Substitutions at a modelled antibody interface with a DUF5640 protein

The target is a DUF5640 domain-containing protein from Flavobacteriales: MIKKTLSLLILAFLVSCNNSFHKITSIDEINGRWKSSNQLMEINTTDMTVQFGADSITLILTSRTYDRSKITVSTGPIMFFDAHVYINSDGSKIRIDKINVNESAVYEKIK

The starting binder is an antibody Fv: VH: QVQLVQSGAEVKKPGASVKVSCKAFGYTFTKYAIHWVRQAPGQGLEWVGWIIPHKGLTNYAQKFQGRVTMTRDTSISTAYMELSRLRSDDTAVYYCARVDNRDPRLDIWGQGTMVTVSS VL: DIQMTQSPSSVSASVGDRVTIACRASESIDKDLNWYQQRPGKAPQLLIYAADELHSGVPSRFSGSGSGTDFTLTINSLQPEDFATYYCQQDRKFPLTFGGGTKLEIK

The predicted pose of the binder on its target:
Amino acid sequence: MIKKTLSLLILAFLVSCNNSFHKITSIDEINGRWKSSNQLMEINTTDMTVQFGADSITLILTSRTYDRSKITVSTGPIMFFDAHVYINSDGSKIRIDKINVNESAVYEKIK
Amino acid sequence: QVQLVQSGAEVKKPGASVKVSCKAFGYTFTKYAIHWVRQAPGQGLEWVGWIIPHKGLTNYAQKFQGRVTMTRDTSISTAYMELSRLRSDDTAVYYCARVDNRDPRLDIWGQGTMVTVSS
Amino acid sequence: DIQMTQSPSSVSASVGDRVTIACRASESIDKDLNWYQQRPGKAPQLLIYAADELHSGVPSRFSGSGSGTDFTLTINSLQPEDFATYYCQQDRKFPLTFGGGTKLEIK
Repeated sequence: MIKKTLSLLILAFLVSCNNSFHKITSIDEINGRWKSSNQLMEINTTDMTVQFGADSITLILTSRTYDRSKITVSTGPIMFFDAHVYINSDGSKIRIDKINVNESAVYEKIK
Repeated sequence: QVQLVQSGAEVKKPGASVKVSCKAFGYTFTKYAIHWVRQAPGQGLEWVGWIIPHKGLTNYAQKFQGRVTMTRDTSISTAYMELSRLRSDDTAVYYCARVDNRDPRLDIWGQGTMVTVSS
Repeated sequence: DIQMTQSPSSVSASVGDRVTIACRASESIDKDLNWYQQRPGKAPQLLIYAADELHSGVPSRFSGSGSGTDFTLTINSLQPEDFATYYCQQDRKFPLTFGGGTKLEIK
């Protein structure tokens, strides 16, 4: 009984780790074009900018030395949000967890 | 060898405009934002605004909105700040400084440009 | 705007002394705090970023600490070249704002 339960917990733990999200350690991991079901997001880490949609305004992306997973997206004088950013093992998905709100969004990398 | 070199001192009358230049050496100009910070004689530091040289995106402190214009010429790695309708309280040393949003800090400063506004 | 308050506004000290300069933010800025040194007649120079990270080439007698609203710059064993004005600055939100400065004078 206990040995089978422990084996299932170990197997479930190993399976959940195969493609789990982890905090990014470099802002360059999120460079590129990303989509969710209802939004396109283009991140340019050469310019440190973000666009949500092809014709939307260009926003400023800021990272932090003390926590490379922490980003701020803003127009400069107006902060849109702070977030922690996670990436899955193969880099095909990022998860953006907004700070101080219970909002999370997953984006898939596009070509 | 990384440095920012600014244009020389300016003396202006009230109501005039001034345009200060800031030329970058020794690094990829388009990878770093340029900030402008001023310091009136005997006073502290005051942020004026910034420009992201690659796309020319600008951000100005509210106090300067409508009087300041920041531009750049990427072909000569040079940023510019123009301040119009000058007043005597615009007398200050104007600094350019670079920042990398990847590691936010003003790590390289120009030597400063004294702008004196007097009648 | 985030207001930055430095104290003291000036301090007199001798070579070899330990000096502590305080900086307070009007709201939490996490560790988004930088320290600059300005020698008379010169441009400011970066000392510390991210509250406690020493900029390249800065002597180890300089250190920073703090998070949230309260921050400290410490200079151990003052040297003659350390007599200057020190500014804190937040980069959490625009407009970027500086503390009023602390002038460190030789006794």

Binder residues are marked HC (heavy chain) or LC (light chain), and unmarked residues belong to the target. Numbering is sequential along each chain. All structures and outcomes described here are computed predictions, and real binding may differ.

The site centres on the target stretch from Ile60 to Lys70. In the starting design, HC CDR3 meets Ser63, Thr65 and Arg68 and reaches across to Ile27, Asp28, Thr45 and Met48, while HC CDR2 lies against Asp47 and Ile60. The LC faces a largely polar surface that includes Arg64, Tyr66, Lys70 and Asp82. Each mutant is made from, and compared with, the best design so far, termed the reference.

(1) The affinity of HC Asn101→Val + LC Phe94→Val is predicted to sink far below that of the reference. HC Asn101 rests against Met48 and shares a main-chain hydrogen bond with Ser63, while LC Phe94 covers Gly76. The mutant cannot be placed reliably on the target. A β-branched valine may distort the HC loop or cover the glycine less well than a ring, but the two effects cannot be separated.

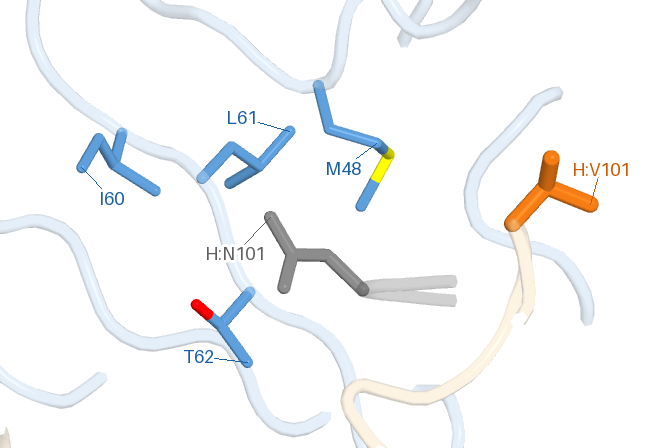
HC Asn101→Val, overlaid on the reference pose, with the old side chain in gray, the new one in orange and target residues Met48, Ile60, Leu61 and Thr62 in blue. The close-ups each come from a single predicted structure, whose polar contacts are dashed; the text counts only contacts that most of the models share.

(2) If the binder acquires HC Arg102→Tyr, the complex is expected to be much less stable. The arginine lies along Ile27, Thr45 and Met48, forms a salt bridge with Asp28 and hydrogen-bonds to the Thr45 backbone, while its own backbone bonds to Ser63 and Arg68. No dependable pose emerges with tyrosine, whose rigid, neutral ring is probably a poor substitute for a flexible chain ending in a positive charge.

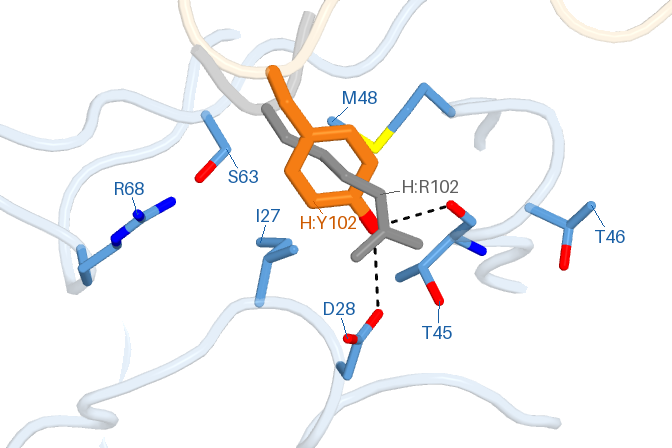
HC Arg102→Tyr among target residues including Ile27, Asp28, Thr45 and Met48.

(3) The predicted outcome for HC Arg102→Leu + LC Asp30→Tyr, set against the reference, is a loss. Each original residue makes a salt bridge, HC Arg102 with Asp28 and LC Asp30, in CDR1, with Lys70. Neither replacement is charged, which plausibly accounts for the decline, although the mutant's placement is too uncertain to reveal new contacts.

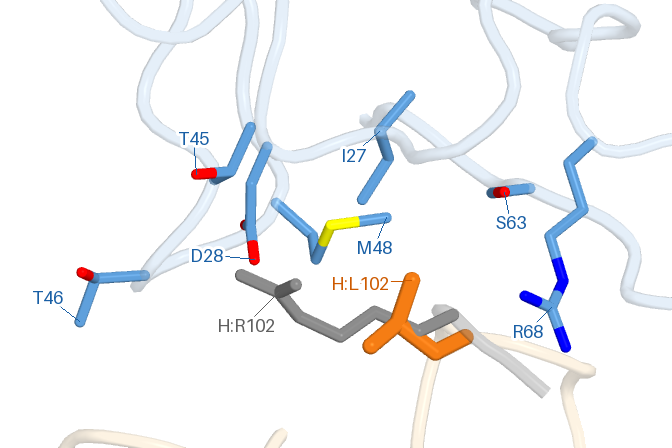
HC Arg102→Leu with target residues including Ile27, Asp28 and Met48.

(4) By the model's reckoning, HC Asn101→Phe + LC Lys31→Asp gives a far weaker binder than the reference. A bulky ring replaces the small amide beside Met48, and a short carboxylate replaces the long chain lying against Tyr66. Crowding at the first position or lost packing at the second could be responsible, but there is no trustworthy pose to decide between them.

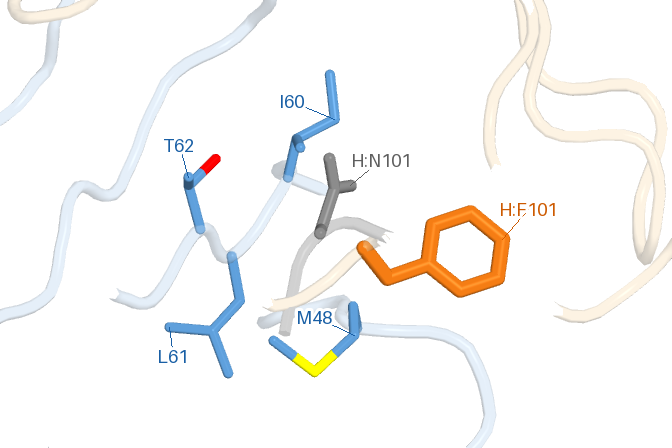
HC Asn101→Phe beside target Met48, Ile60, Leu61 and Thr62.

(5) The computed affinity of HC Ala33→Met + HC His54→Lys rises above that of the reference. In CDR2, HC His54 touches Asp47 and hydrogen-bonds to it; the lysine keeps the packing and forms a salt bridge. HC position 33, in CDR1, makes no consistent target contact before or after. Elsewhere, HC Leu57 settles against Thr58 and HC Pro104 against Thr62. The new charge pair is an appealing explanation, but the methionine could also help by adjusting the loops. Both substitutions are carried forward in the new reference.

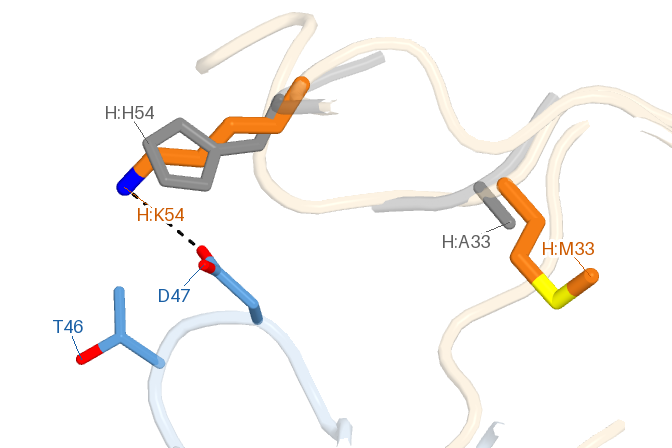
HC Ala33→Met + HC His54→Lys with target Thr46 and Asp47.

(6) With LC Tyr49→Leu, the complex is expected to be less stable. This framework tyrosine lies against Thr65, which the leucine only grazes. HC Leu57 also leaves Thr58, and new contacts of HC Asn59 with Pro77 and LC Lys93 with Met79 apparently do not compensate. Leucine seems to lack the reach of the ring.

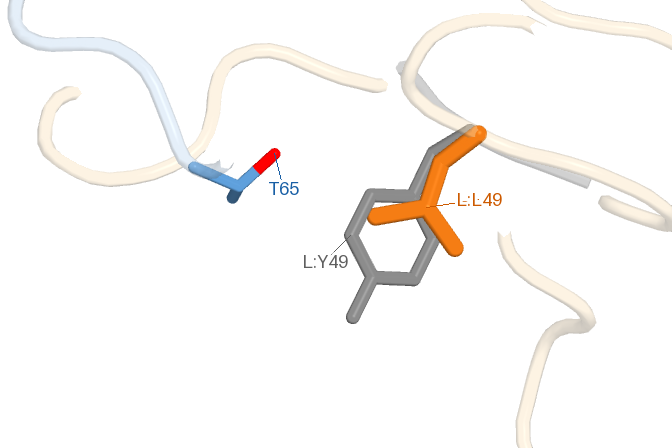
LC Tyr49→Leu beside target Thr65.

(7) For LC Tyr49→Thr, the modelled result relative to the reference is a loss. The still shorter side chain has no lasting contact with Thr65, and the main-chain bond between HC Asn101 and Ser63 disappears. Together with the leucine mutant, this suggests that a large side chain is needed to span the gap to Thr65.

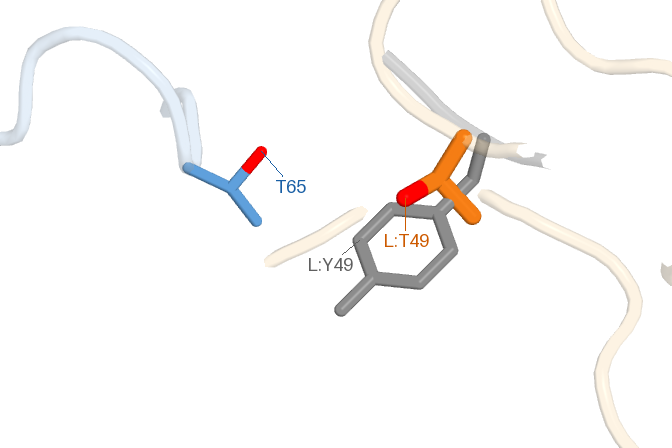
LC Tyr49→Thr beside target Thr65.

(8) The model rates LC Asp32→Gly a much weaker binder than the reference. This CDR1 aspartate fits against Arg64 and Tyr66, forming a salt bridge with the first and a hydrogen bond with the second. Glycine retains only a glancing contact with Tyr66, and LC Phe94 comes away from Gly76. The loss probably reflects the removal of one carboxylate that serves two neighbouring target side chains.

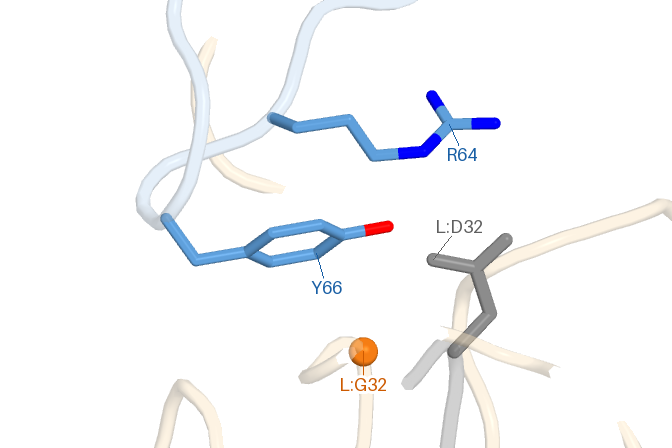
LC Asp32→Gly with target Arg64 and Tyr66.

(9) Predicted affinity for HC Lys54→Phe + HC Arg102→Lys falls far below that of the reference. HC Phe54 still touches Asp47 but cannot pair with its charge. HC Lys102 reproduces the arginine's interactions, including the Asp28 salt bridge, and adds packing on Thr45, while LC Lys93 gains Met79. The visible loss is thus at Asp47, yet lysine may also be an inferior stand-in for arginine, so neither substitution can be singled out.

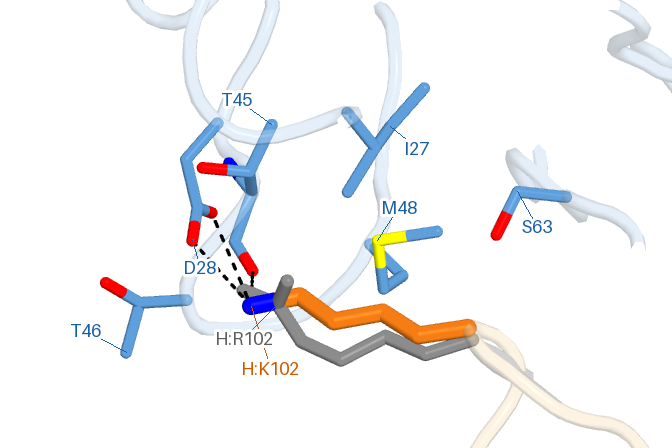
HC Arg102→Lys with target residues including Ile27, Asp28, Thr45 and Met48.

(10) Should the binder acquire HC Pro104→Glu + LC Lys31→Phe, the modelled complex becomes far less stable. In the reference, the proline meets Thr62 and the lysine meets Tyr66; the mutant has no well-defined position on the target. Losing the proline may loosen HC CDR3 and put a charge in a confined space, though the LC substitution may contribute too.

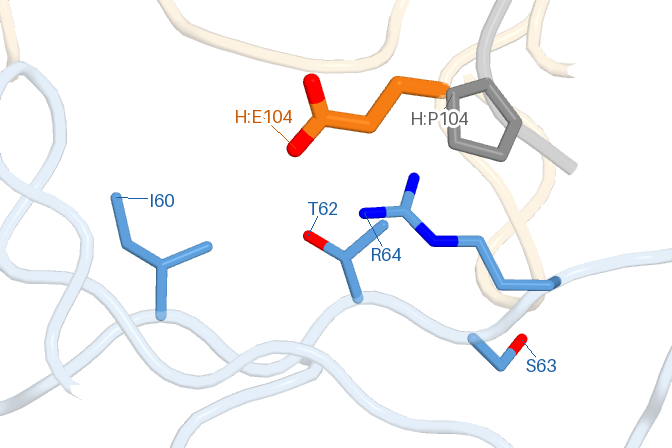
HC Pro104→Glu near target Ile60, Thr62, Ser63 and Arg64.

(11) Against the reference, the computed binding outcome for LC Arg92→Glu is a loss. This CDR3 arginine pairs with Asp82 while sitting near the positive Arg64. Glutamate pairs with Lys70 instead, but sits near the negative Asp82. HC Trp50 gains contact with Gly76, and HC Asn59 with Gly76 and Pro77. On this mixed patch either charge meets both attraction and repulsion, and the contacts do not explain the preference for arginine.

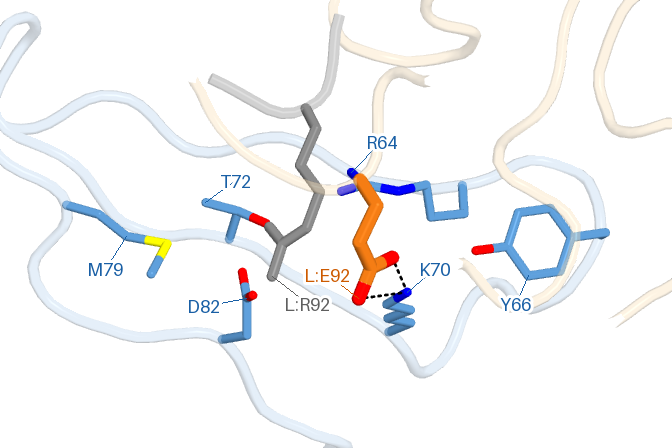
LC Arg92→Glu with target residues including Arg64, Lys70 and Asp82.

(12) According to the model, LC Asp32→Arg binds far more weakly than the reference. The carboxylate that engages Arg64 and Tyr66 gives way to a long cation, and no credible pose results. Repulsion from Arg64 is plausible, but since glycine also fares badly, the missing carboxylate is the simpler common explanation.

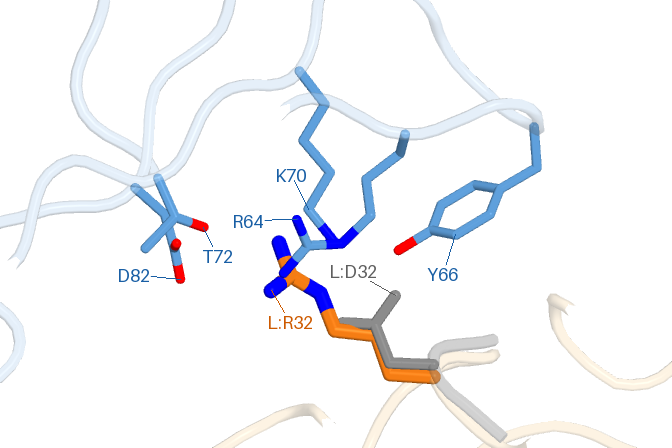
LC Asp32→Arg, overlaid on the reference pose, with target residues including Arg64, Tyr66 and Lys70.

(13) The affinity of HC Asn101→Asp is expected to drop far below that of the reference. Aspartate has nearly the shape of asparagine, yet the mutant cannot be positioned with confidence, leaving the Met48 and Ser63 contacts in doubt. This isolated substitution suggests a need for the neutral amide as well as its size, consistent with the double mutants carrying valine and phenylalanine here.

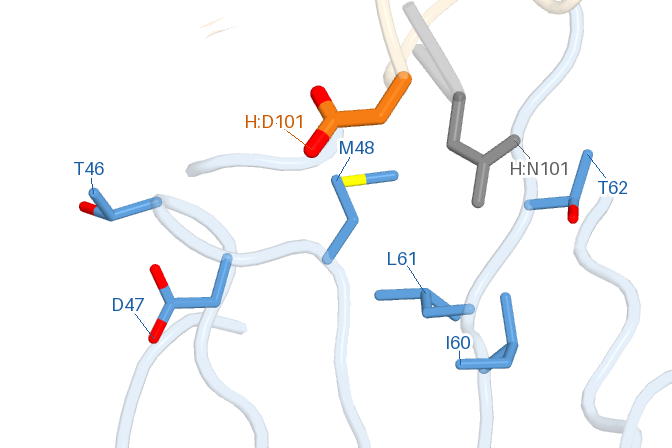
HC Asn101→Asp with target residues including Asp47, Met48 and Thr62.

(14) On acquiring HC Arg102→Tyr + LC Asp30→Val, the binder is predicted to form a less stable complex. Here the tyrosine keeps the contacts with Ile27, Met48 and the Thr45 backbone, but offers Asp28 only a hydrogen bond and loses the backbone bonds to Ser63 and Arg68. LC Val30 exchanges the Lys70 salt bridge for packing against Tyr66. HC Asp103 picks up a main-chain bond with Ser63 and contact with Arg64, and LC Arg92 is no longer close to Arg64. These adjustments appear insufficient to replace the lost charge pairs.

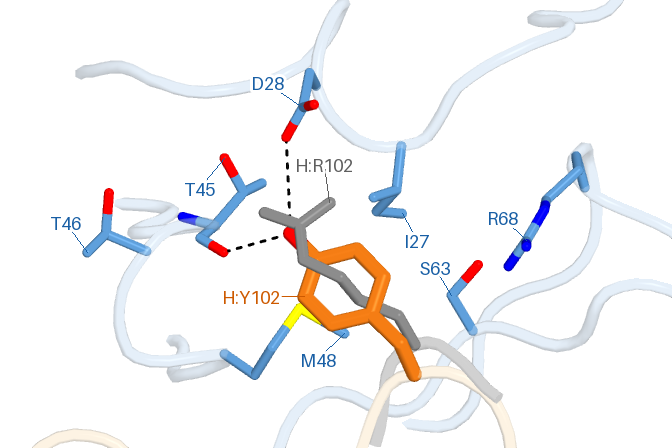
HC Arg102→Tyr with target residues including Asp28, Thr45, Ser63 and Arg68.

(15) The predicted result of HC Pro104→Trp, compared with the reference, is a large loss. The compact proline sits against Thr62, whereas the tryptophan mutant finds no convincing placement. The indole may be too large, and, as with glutamate, the loop gives up a backbone constraint that may hold it in shape.

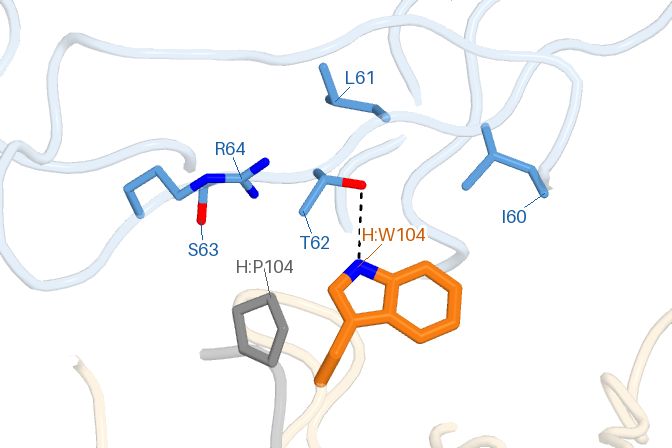
HC Pro104→Trp beside the target stretch from Ile60 to Arg64.

(16) In the model's estimate, LC Arg92→Phe + LC Phe94→Lys is a much weaker binder than the reference. LC CDR3 loses both the charge that pairs with Asp82 and the ring that covers Gly76. Either could matter, and the pose is too uncertain to show what the replacements touch.

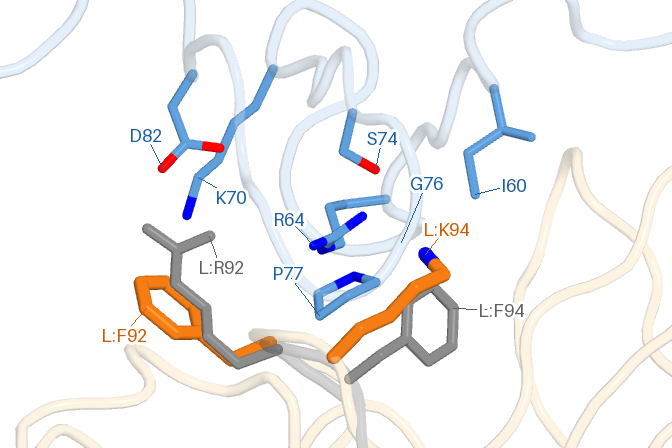
LC Arg92→Phe + LC Phe94→Lys, overlaid on the reference pose, with target residues including Arg64, Gly76 and Asp82.

(17) The modelled affinity of LC Leu96→Tyr rises above that of the reference. Neither side chain at this CDR3 position holds a steady contact with the target, so the effect is presumably indirect. LC Asp91 gains a salt bridge and a backbone hydrogen bond to Arg64, LC Arg92 is no longer close to that like charge, and HC Lys55 hydrogen-bonds to Thr49. The larger ring may reposition neighbouring loops from within the Fv. The substitution is retained.

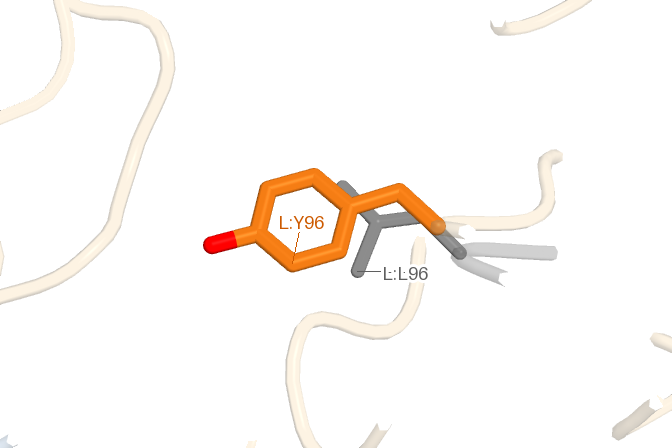
LC Leu96→Tyr, with no target residue near enough to be drawn.

The best design overall carries HC Ala33→Met + HC His54→Lys + LC Leu96→Tyr: VH: QVQLVQSGAEVKKPGASVKVSCKAFGYTFTKYMIHWVRQAPGQGLEWVGWIIPKKGLTNYAQKFQGRVTMTRDTSISTAYMELSRLRSDDTAVYYCARVDNRDPRLDIWGQGTMVTVSS VL: DIQMTQSPSSVSASVGDRVTIACRASESIDKDLNWYQQRPGKAPQLLIYAADELHSGVPSRFSGSGSGTDFTLTINSLQPEDFATYYCQQDRKFPYTFGGGTKLEIK

It is predicted to bind far better than the starting design, with moderate confidence in the modelled interface. In this complex HC Lys54 still lies against Asp47, but the salt bridge comes from its neighbour, HC Lys55.

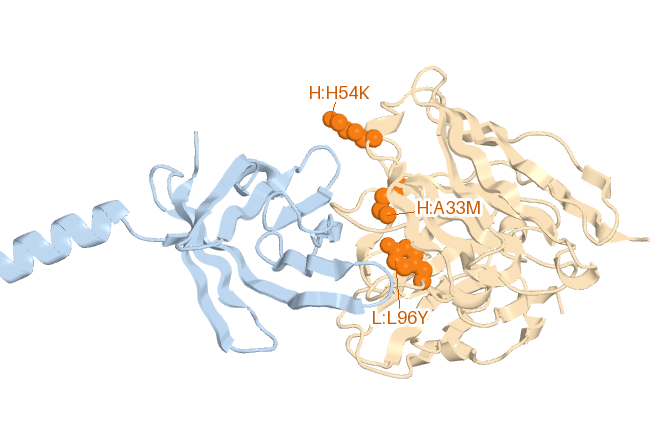
The whole final complex, with the target in pale blue, the binder in pale orange and the substituted side chains HC Met33, HC Lys54 and LC Tyr96 as orange spheres.

For this target, the predictions favor an HC CDR3 with a small neutral amide at position 101, an arginine reaching Asp28 at 102 and a proline against Thr62 at 104. On the LC, they favor aspartate at 32 for Arg64 and Tyr66, a tyrosine at 49 to reach Thr65, and arginine over glutamate at 92, opposite Asp82. Tyrosine at LC 96 shows that a residue outside the contact surface can also help. Support for HC Met33, HC Lys54 near Asp47, LC Asp30 near Lys70, LC Lys31 on Tyr66 and LC Phe94 on Gly76 is less direct, coming only from paired substitutions. The predictions argue against removing or reversing charges that pair with the target, shortening the side chain that meets Thr65, and adding bulk or negative charge at HC 101 or HC 104.